# Reading a minibinder's interface with ribosomal protein uL22

Target, bacterial large ribosomal subunit protein uL22: MEVKATAKTVRIAPRKVRLVLDLVRGKDAAEAAAILKFTPNHAAAEIGKVLKSAVANATNNHKLDESKLYIKACYANEGITMKRFMPAAKGNAHQILKRTSHITVVVDER

Starting minibinder, 69 residues: DERLLRVIRERLEDIRTIIIIVYNQVREIIRRRGSISRRELREAIRTIIEVTIDNIEDIITAIIEALRQ

In silico complex, binder last:
Amino acid sequence: MEVKATAKTVRIAPRKVRLVLDLVRGKDAAEAAAILKFTPNHAAAEIGKVLKSAVANATNNHKLDESKLYIKACYANEGITMKRFMPAAKGNAHQILKRTSHITVVVDER
Amino acid sequence: DERLLRVIRERLEDIRTIIIIVYNQVREIIRRRGSISRRELREAIRTIIEVTIDNIEDIITAIIEALRQ
Repeated sequence: MEVKATAKTVRIAPRKVRLVLDLVRGKDAAEAAAILKFTPNHAAAEIGKVLKSAVANATNNHKLDESKLYIKACYANEGITMKRFMPAAKGNAHQILKRTSHITVVVDER
Repeated sequence: DERLLRVIRERLEDIRTIIIIVYNQVREIIRRRGSISRRELREAIRTIIEVTIDNIEDIITAIIEALRQ
């Protein structure tokens, strides 16, 4: 049985999220949690929260065996792109684009 | 400002971590295939540059916000 969790509109660019997701795709949930815990990165922290939510949902709501859980799928979708403006010397505002991600982790029993 | 210093440190840690991840990916490609294509090398460099620029923009934004207070 697949169980998933999603964090929407995380203020981290999808390229960065995907690099960190690649570290844990297909791994046992416990191993993935350890990898994410010891990766000192904002994306790893957010992915770790999503993984924890997926595992908790699987064990608490669906009575799955936590020891058998693995990351069956994980991905980042592009969310909204936020616009920020910095003052420019000529009275113009310089536009900065800040991307967001929707992070999904799918767990299942092996 | 403790909040500003925290933001700066976190953004710099992100840059360092991504460089390490990309470095390990490149190293694994070379280990498995004996070489890396020009396209793959360009993509690795582009990733590091884009992540670095993104994190620097966050630092600058935090500095500007701190100066407005």

The site on the target combines positive charge with exposed nonpolar surface. One helix presents Arg15 and Lys16 beside Leu19 and Leu23. A loop carries Pro40 and Asn41, leading into His42, while strands supply Arg84, Met86, His94, Ile96 and Lys98. The binder's helix 1 faces the leucines and the loop, and its helix 2 runs from the target's Arg15 toward the strands.

Every structure and outcome here is computed, reflecting a model's prediction of the interface rather than a measurement. Each mutant is made from, and compared with, the best binder design so far, called the reference.

## Contacts along helices 1 and 2

Q: How does Val22Ala/Ile64Met/Glu65Ala compare with the starting design?

A: It is expected to be a weaker binder. In the reference, binder Val22 rests against target Leu19, Ile64 against target Met86, and Glu65 just reaches target Arg84. The mutant cannot be placed reliably on the target. Disturbed nonpolar packing is a plausible cause, but no single mutation can be blamed.

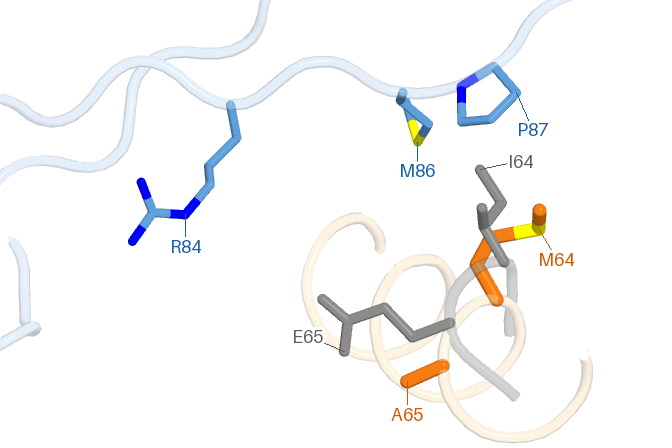
Ile64Met and Glu65Ala near target Arg84, Met86 and Pro87, with old side chains in gray, new ones in orange and target residues in blue. Only one of the repeated predictions is pictured each time, with dashes for its possible hydrogen bonds; a bond that most other predictions lack is treated as absent in the text.

Q: What does Gln25Val do in helix 1?

A: It is inferior by the score. The glutamine only grazes target Leu19 and Asp22, yet with valine the binding arrangement becomes uncertain. Such light contacts do not explain the loss, though valine's lower helix propensity might contribute.

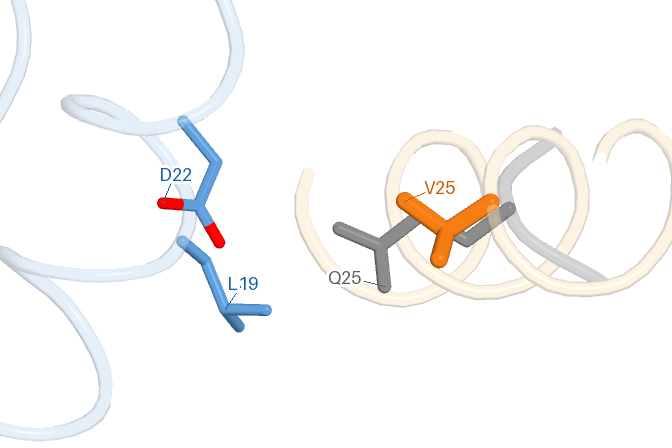
Gln25Val beside target Leu19 and Asp22.

Q: Asp54Tyr puts an aromatic ring in helix 2. How does it fare?

A: Weaker binding is expected. The aspartate makes a salt bridge and a backbone hydrogen bond with target Lys98, whereas the mutant yields no dependable complex. Removing a negative charge and adding bulk could both hurt beside this basic surface.

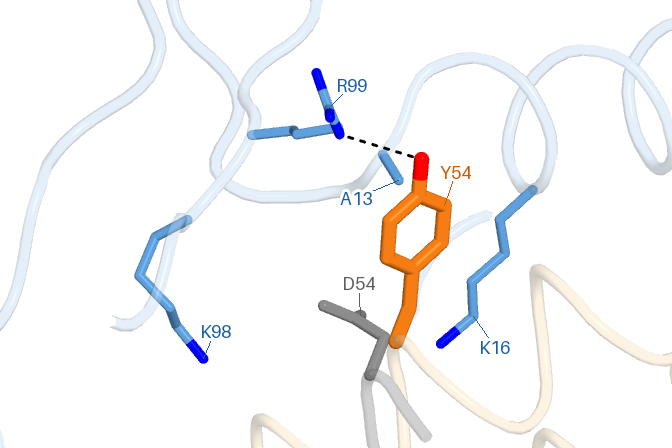
Asp54Tyr with target Lys16, Lys98 and Arg99.

Q: Asn55Gln lengthens an amide side chain in helix 2. What follows?

A: The mutant is inferior by the score. Binder Asn55 lightly brushes target Lys16, and the glutamine version has no well-defined placement. The extra methylene may position the amide poorly, but the contacts leave the cause open.

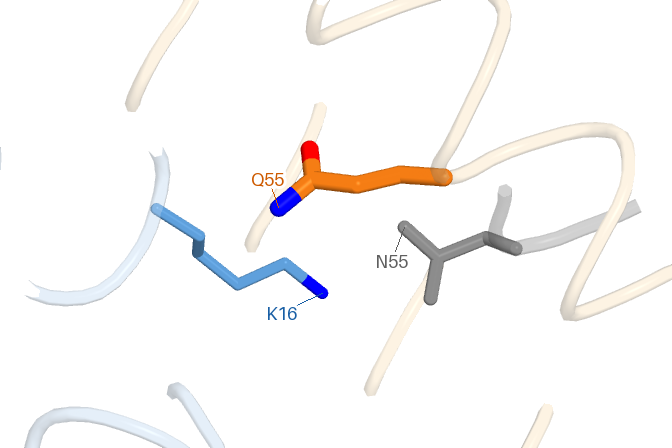
Asn55Gln, overlaid on the reference pose, near target Lys16.

## Around target Leu19 and Asn41

Q: What is the effect of Glu43Trp, in helix 2?

A: It is about level with the reference. The glutamate makes only marginal contact with target Arg15, while tryptophan lies against target Leu19. That leucine also gains contact with binder Ile21 and loses it with binder Thr47, so the packing seems to be redistributed without net benefit. The mutation is not kept.

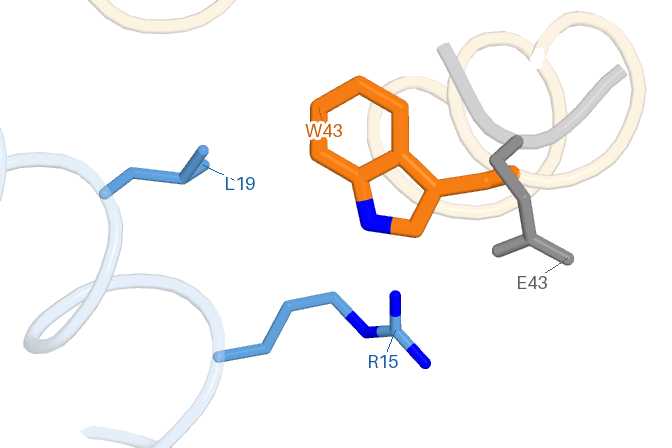
Glu43Trp beside target Arg15 and Leu19.

Q: How does Asp14Ala/Thr47Ile/Thr61Ser, spanning both helices, compare?

A: It is expected to be a weaker binder. Binder Asp14 forms a salt bridge with target Lys16 and hydrogen bonds with target Asn41 and the His42 backbone. Binder Thr47 hydrogen-bonds to target Arg15 and touches Leu19, while binder Thr61 skims target Arg84 and Ile96. No reliable complex emerges for the mutant. Lost polar contacts are a likely cause, though the mutations' effects cannot be separated.

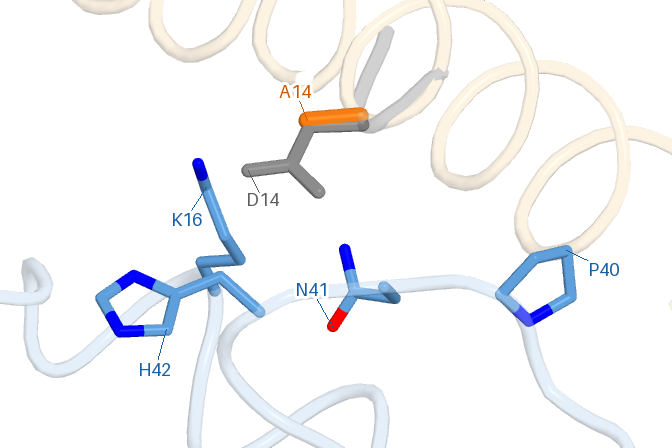
Asp14Ala, overlaid on the reference pose, with target Lys16, Pro40, Asn41 and His42.

Q: What happens with Asp14Leu alone?

A: It is inferior by the score, and its position on the target is uncertain. Leucine branches much as aspartate does, but its side chain can neither pair with target Lys16 nor hydrogen-bond to target Asn41 and His42. Filling the space is apparently not enough.

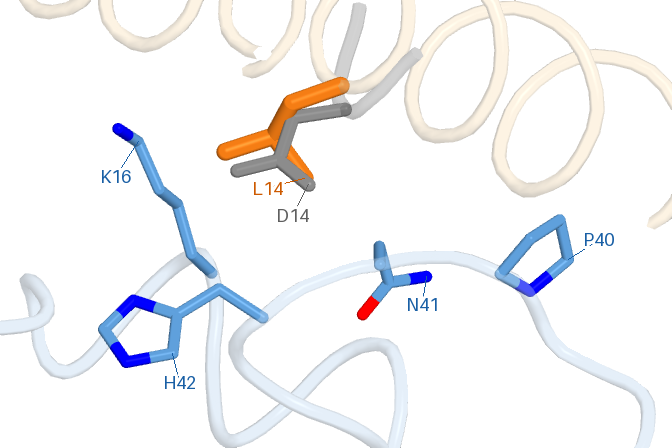
Asp14Leu among target Lys16, Pro40, Asn41 and His42.

Q: Val22Tyr enlarges a side chain in helix 1. What is the result?

A: The mutant is expected to bind more weakly. Valine sits against target Leu19, and with tyrosine no trustworthy arrangement is found. The ring may be too large here. The earlier alanine mutant is consistent with a preference for valine's size, although it carries other mutations.

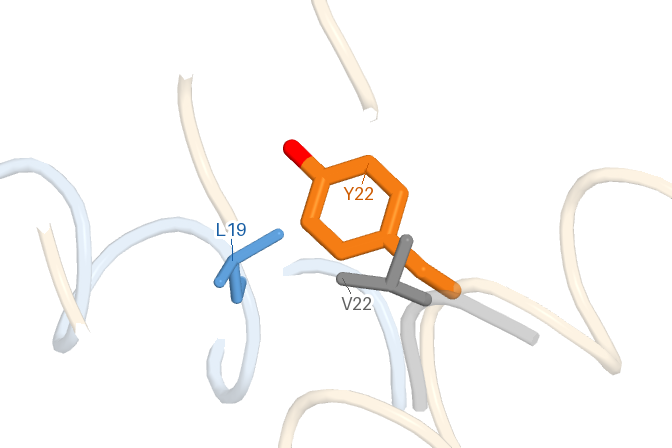
Val22Tyr next to target Leu19.

Q: How does Ile21Asn, one residue earlier, fare?

A: It is inferior by the score. Isoleucine makes a nonpolar contact with target Leu23, while the mutant's contacts cannot be assigned with confidence. A smaller, polar amide probably covers that leucine poorly.

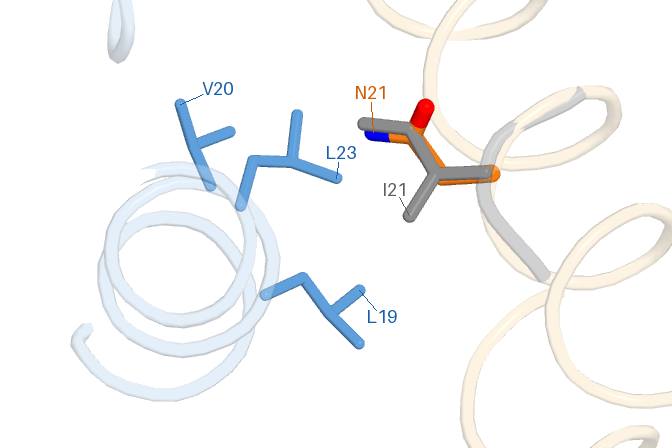
Ile21Asn, overlaid on the reference pose, with target Leu19, Val20 and Leu23.

Q: Asp14Asn exchanges a carboxylate for an amide. What does that do?

A: It is expected to make a weaker binder. Asparagine keeps the size and some hydrogen-bonding ability, but cannot form the salt bridge to target Lys16, and the complex is again uncertain. Together with the alanine and leucine mutants, this suggests that the carboxylate itself matters.

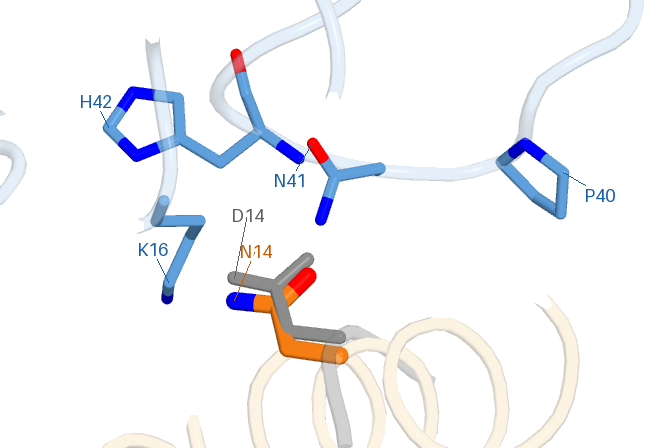
Asp14Asn, overlaid on the reference pose, near target Lys16, Asn41 and His42.

## Helix 2 and the target's basic side chains

Q: The starting design is still the reference. How does Arg46Gln compare?

A: It is essentially tied by the score. Binder Arg46 lies near the like charge of target Arg15, which glutamine only brushes. Any repulsion relieved seems small, perhaps because flexible arginines can move apart. Arg46 stays in the binder.

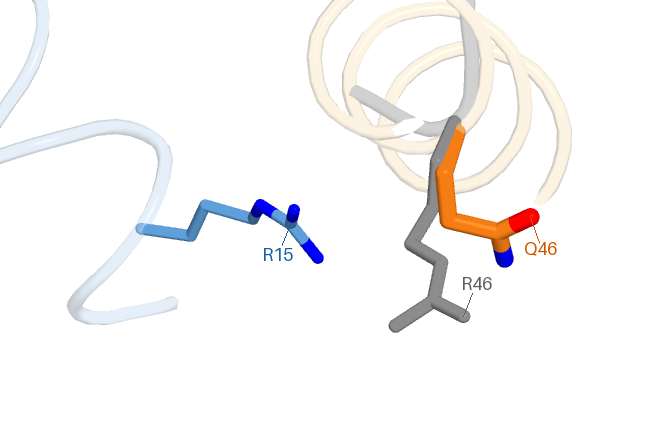
Arg46Gln beside target Arg15.

Q: What comes of shortening an acidic side chain with Glu57Asp?

A: Expected binding is about the same. Both residues touch target Ile96, but aspartate loses the salt bridge to target Lys98. Binder Asp54 also loses its backbone hydrogen bond with that lysine, while binder Asn55 gains a hydrogen bond to target Lys16. These changes may offset one another, and the reference stands.

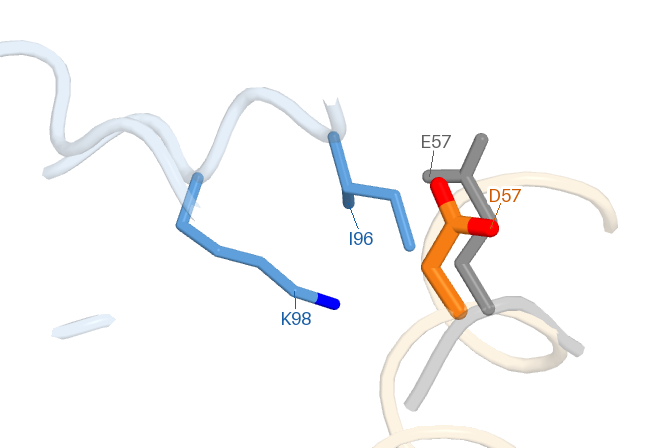
Glu57Asp with target Ile96 and Lys98.

Q: Asn55Asp exchanges an amide for a carboxylate. What does that do?

A: The mutant is expected to be a far stronger binder and becomes the reference. A glancing contact with target Lys16 turns into a salt bridge. Binder Val51 gains packing against target Arg15 and Leu19, although binder Ile18 leaves target Lys16 and binder Asp54 loses its bonds to target Lys98. Since the size is nearly unchanged and neutral glutamine fares poorly here, the added charge is the likely reason.

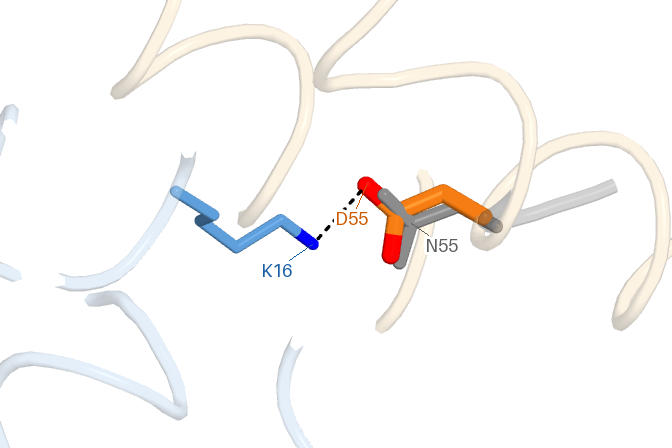
Asn55Asp next to target Lys16.

## The target's leucines, Pro40 loop and strands

Q: With Asn55Asp carried forward, what is the effect of Ile21Tyr?

A: It is far inferior by the score. The isoleucine nestles against target Leu23, but the tyrosine mutant has no convincing placement. Taken with Ile21Asn, this suggests a need for a moderately sized aliphatic side chain.

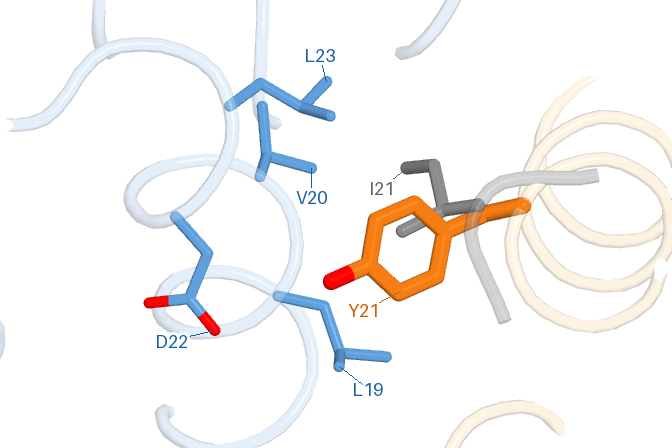
Ile21Tyr among target Leu19, Val20, Asp22 and Leu23.

Q: How does Glu13Ile, in helix 1, fare?

A: It is superior by the score and becomes the reference. Both side chains lie against target Pro40, but isoleucine probably suits the nonpolar ring better than a charged group does. Elsewhere, binder Glu50 gains packing against target Arg15, and binder Asp54 gains a salt bridge with target Lys16.

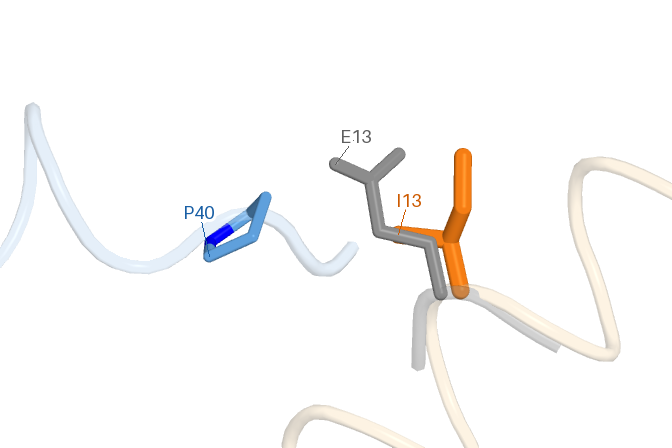
Glu13Ile beside target Pro40.

Q: What happens when Ile18Asn/Asp58Glu/Thr61Glu is added?

A: The mutant is expected to be a stronger binder, and all three mutations are carried forward. Binder Asn18 retains isoleucine's contact with target Leu19 and adds a hydrogen bond to target Asn41. The longer Glu58 keeps the salt bridge to target Lys98 and adds one to target Arg11. Binder position 61 trades packing against target Met86 for salt bridges with target Arg84 and Lys98.

Other contacts shift too. Binder Asp14 loses its salt bridge to target Lys16 and hydrogen bond to target Asn41, but regains its bond to the target's His42 backbone. Binder Thr47 gains packing against target Arg15, binder Val51 leaves target Leu19, and the binder's own Arg11 approaches the like charge of target Lys16. The new polar contacts plausibly outweigh the costs, but no single mutation can take the credit.

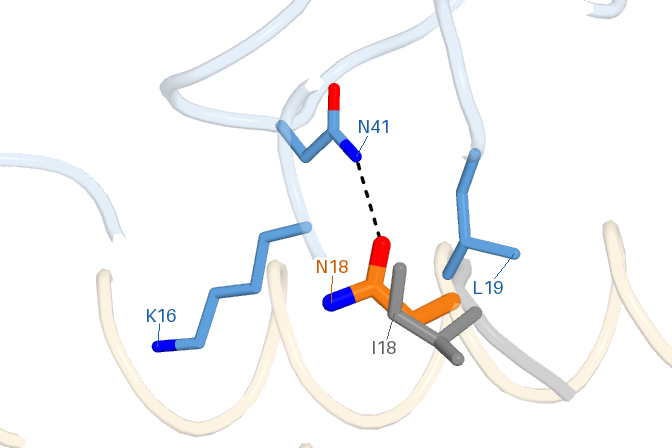
Ile18Asn with target Lys16, Leu19 and Asn41.

Q: What does Thr17Gly do in helix 1?

A: The mutant is expected to be a much weaker binder. Threonine rests on target Pro40 and Asn41, whereas glycine keeps no consistent contact. Binder Glu57 also loses a hydrogen bond to target His94, and binder Arg46 comes near the like charge of target Arg15. Lost packing and glycine's tendency to loosen helices could both contribute.

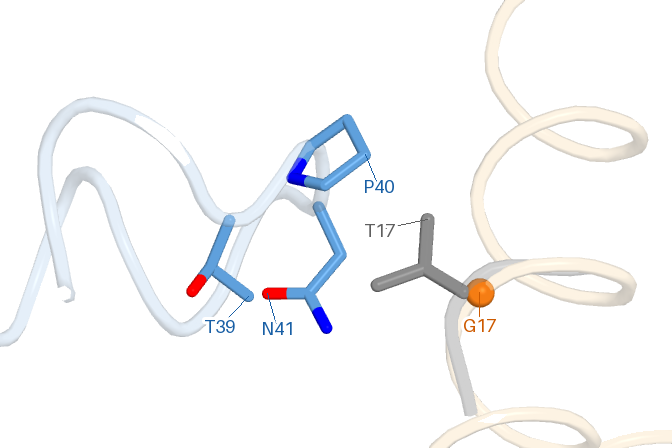
Thr17Gly near target Thr39, Pro40 and Asn41.

Q: How does Ile15Lys/Arg16Tyr/Thr17Gly compare with the same reference?

A: It is far inferior by the score, with no reliable binding arrangement. Binder Ile15 and Arg16 have no lasting target contacts, while glycine again removes the side chain that meets target Pro40 and Asn41. Thr17Gly alone causes a large loss, so the roles of the other two mutations remain unclear.

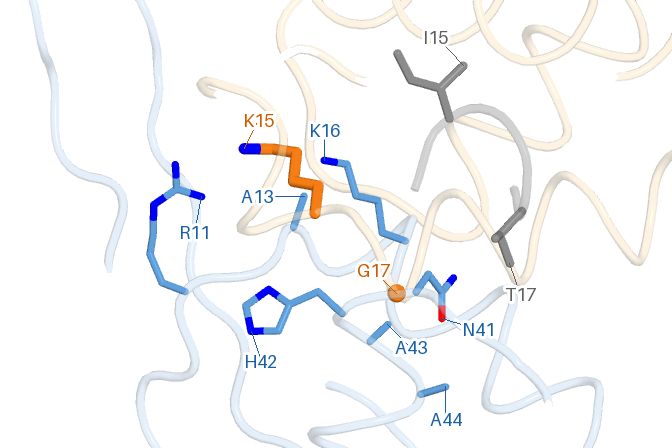
Thr17Gly and Ile15Lys, overlaid on the reference pose, near target Arg11, Lys16, Asn41 and His42.

## The whole interface

The best design carries Glu13Ile/Ile18Asn/Asn55Asp/Asp58Glu/Thr61Glu. It is far superior to the start by the score, and its interface is predicted with confidence.

Its sequence: DERLLRVIRERLIDIRTNIIIVYNQVREIIRRRGSISRRELREAIRTIIEVTIDDIEEIIEAIIEALRQ

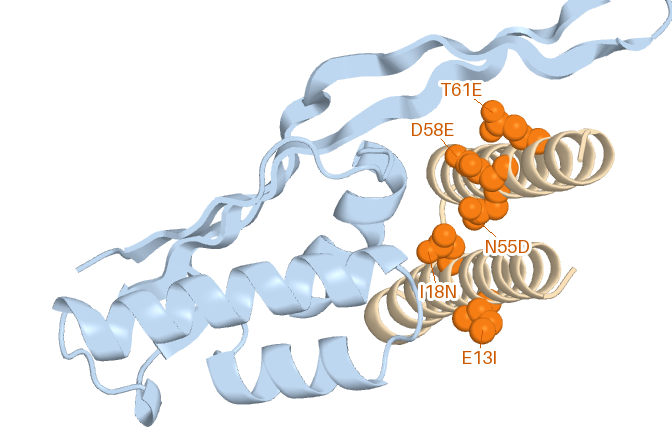
The final complex, with the target in pale blue, the binder in pale orange and side chains that differ from the start as orange spheres.

The predictions favor an acidic face on binder helix 2. Its Glu43 and Glu50 pair with target Arg15, its Asp54 and Asp55 with target Lys16, its Glu58 with target Arg11 and Lys98, and its Glu61 with target Arg84 and Lys98. Aspartate at 55 has the clearest support, whereas Glu58 and Glu61 are supported only together with Asn18. Binder Thr47 and Val51 add packing against the target helix, and binder Ile60 and Ile64 cover target Met86.

On helix 1, the predictions favor aliphatic side chains at 13, 21 and 22, against target Pro40, Leu23 and Leu19. Between them, a carboxylate at 14, threonine at 17 and asparagine at 18 fit the target around Asn41. They disfavor neutral replacements for binder Asp14, glycine at 17, asparagine at 21, valine at 25, glutamine at 55, and bulky tyrosine at 21, 22 or 54.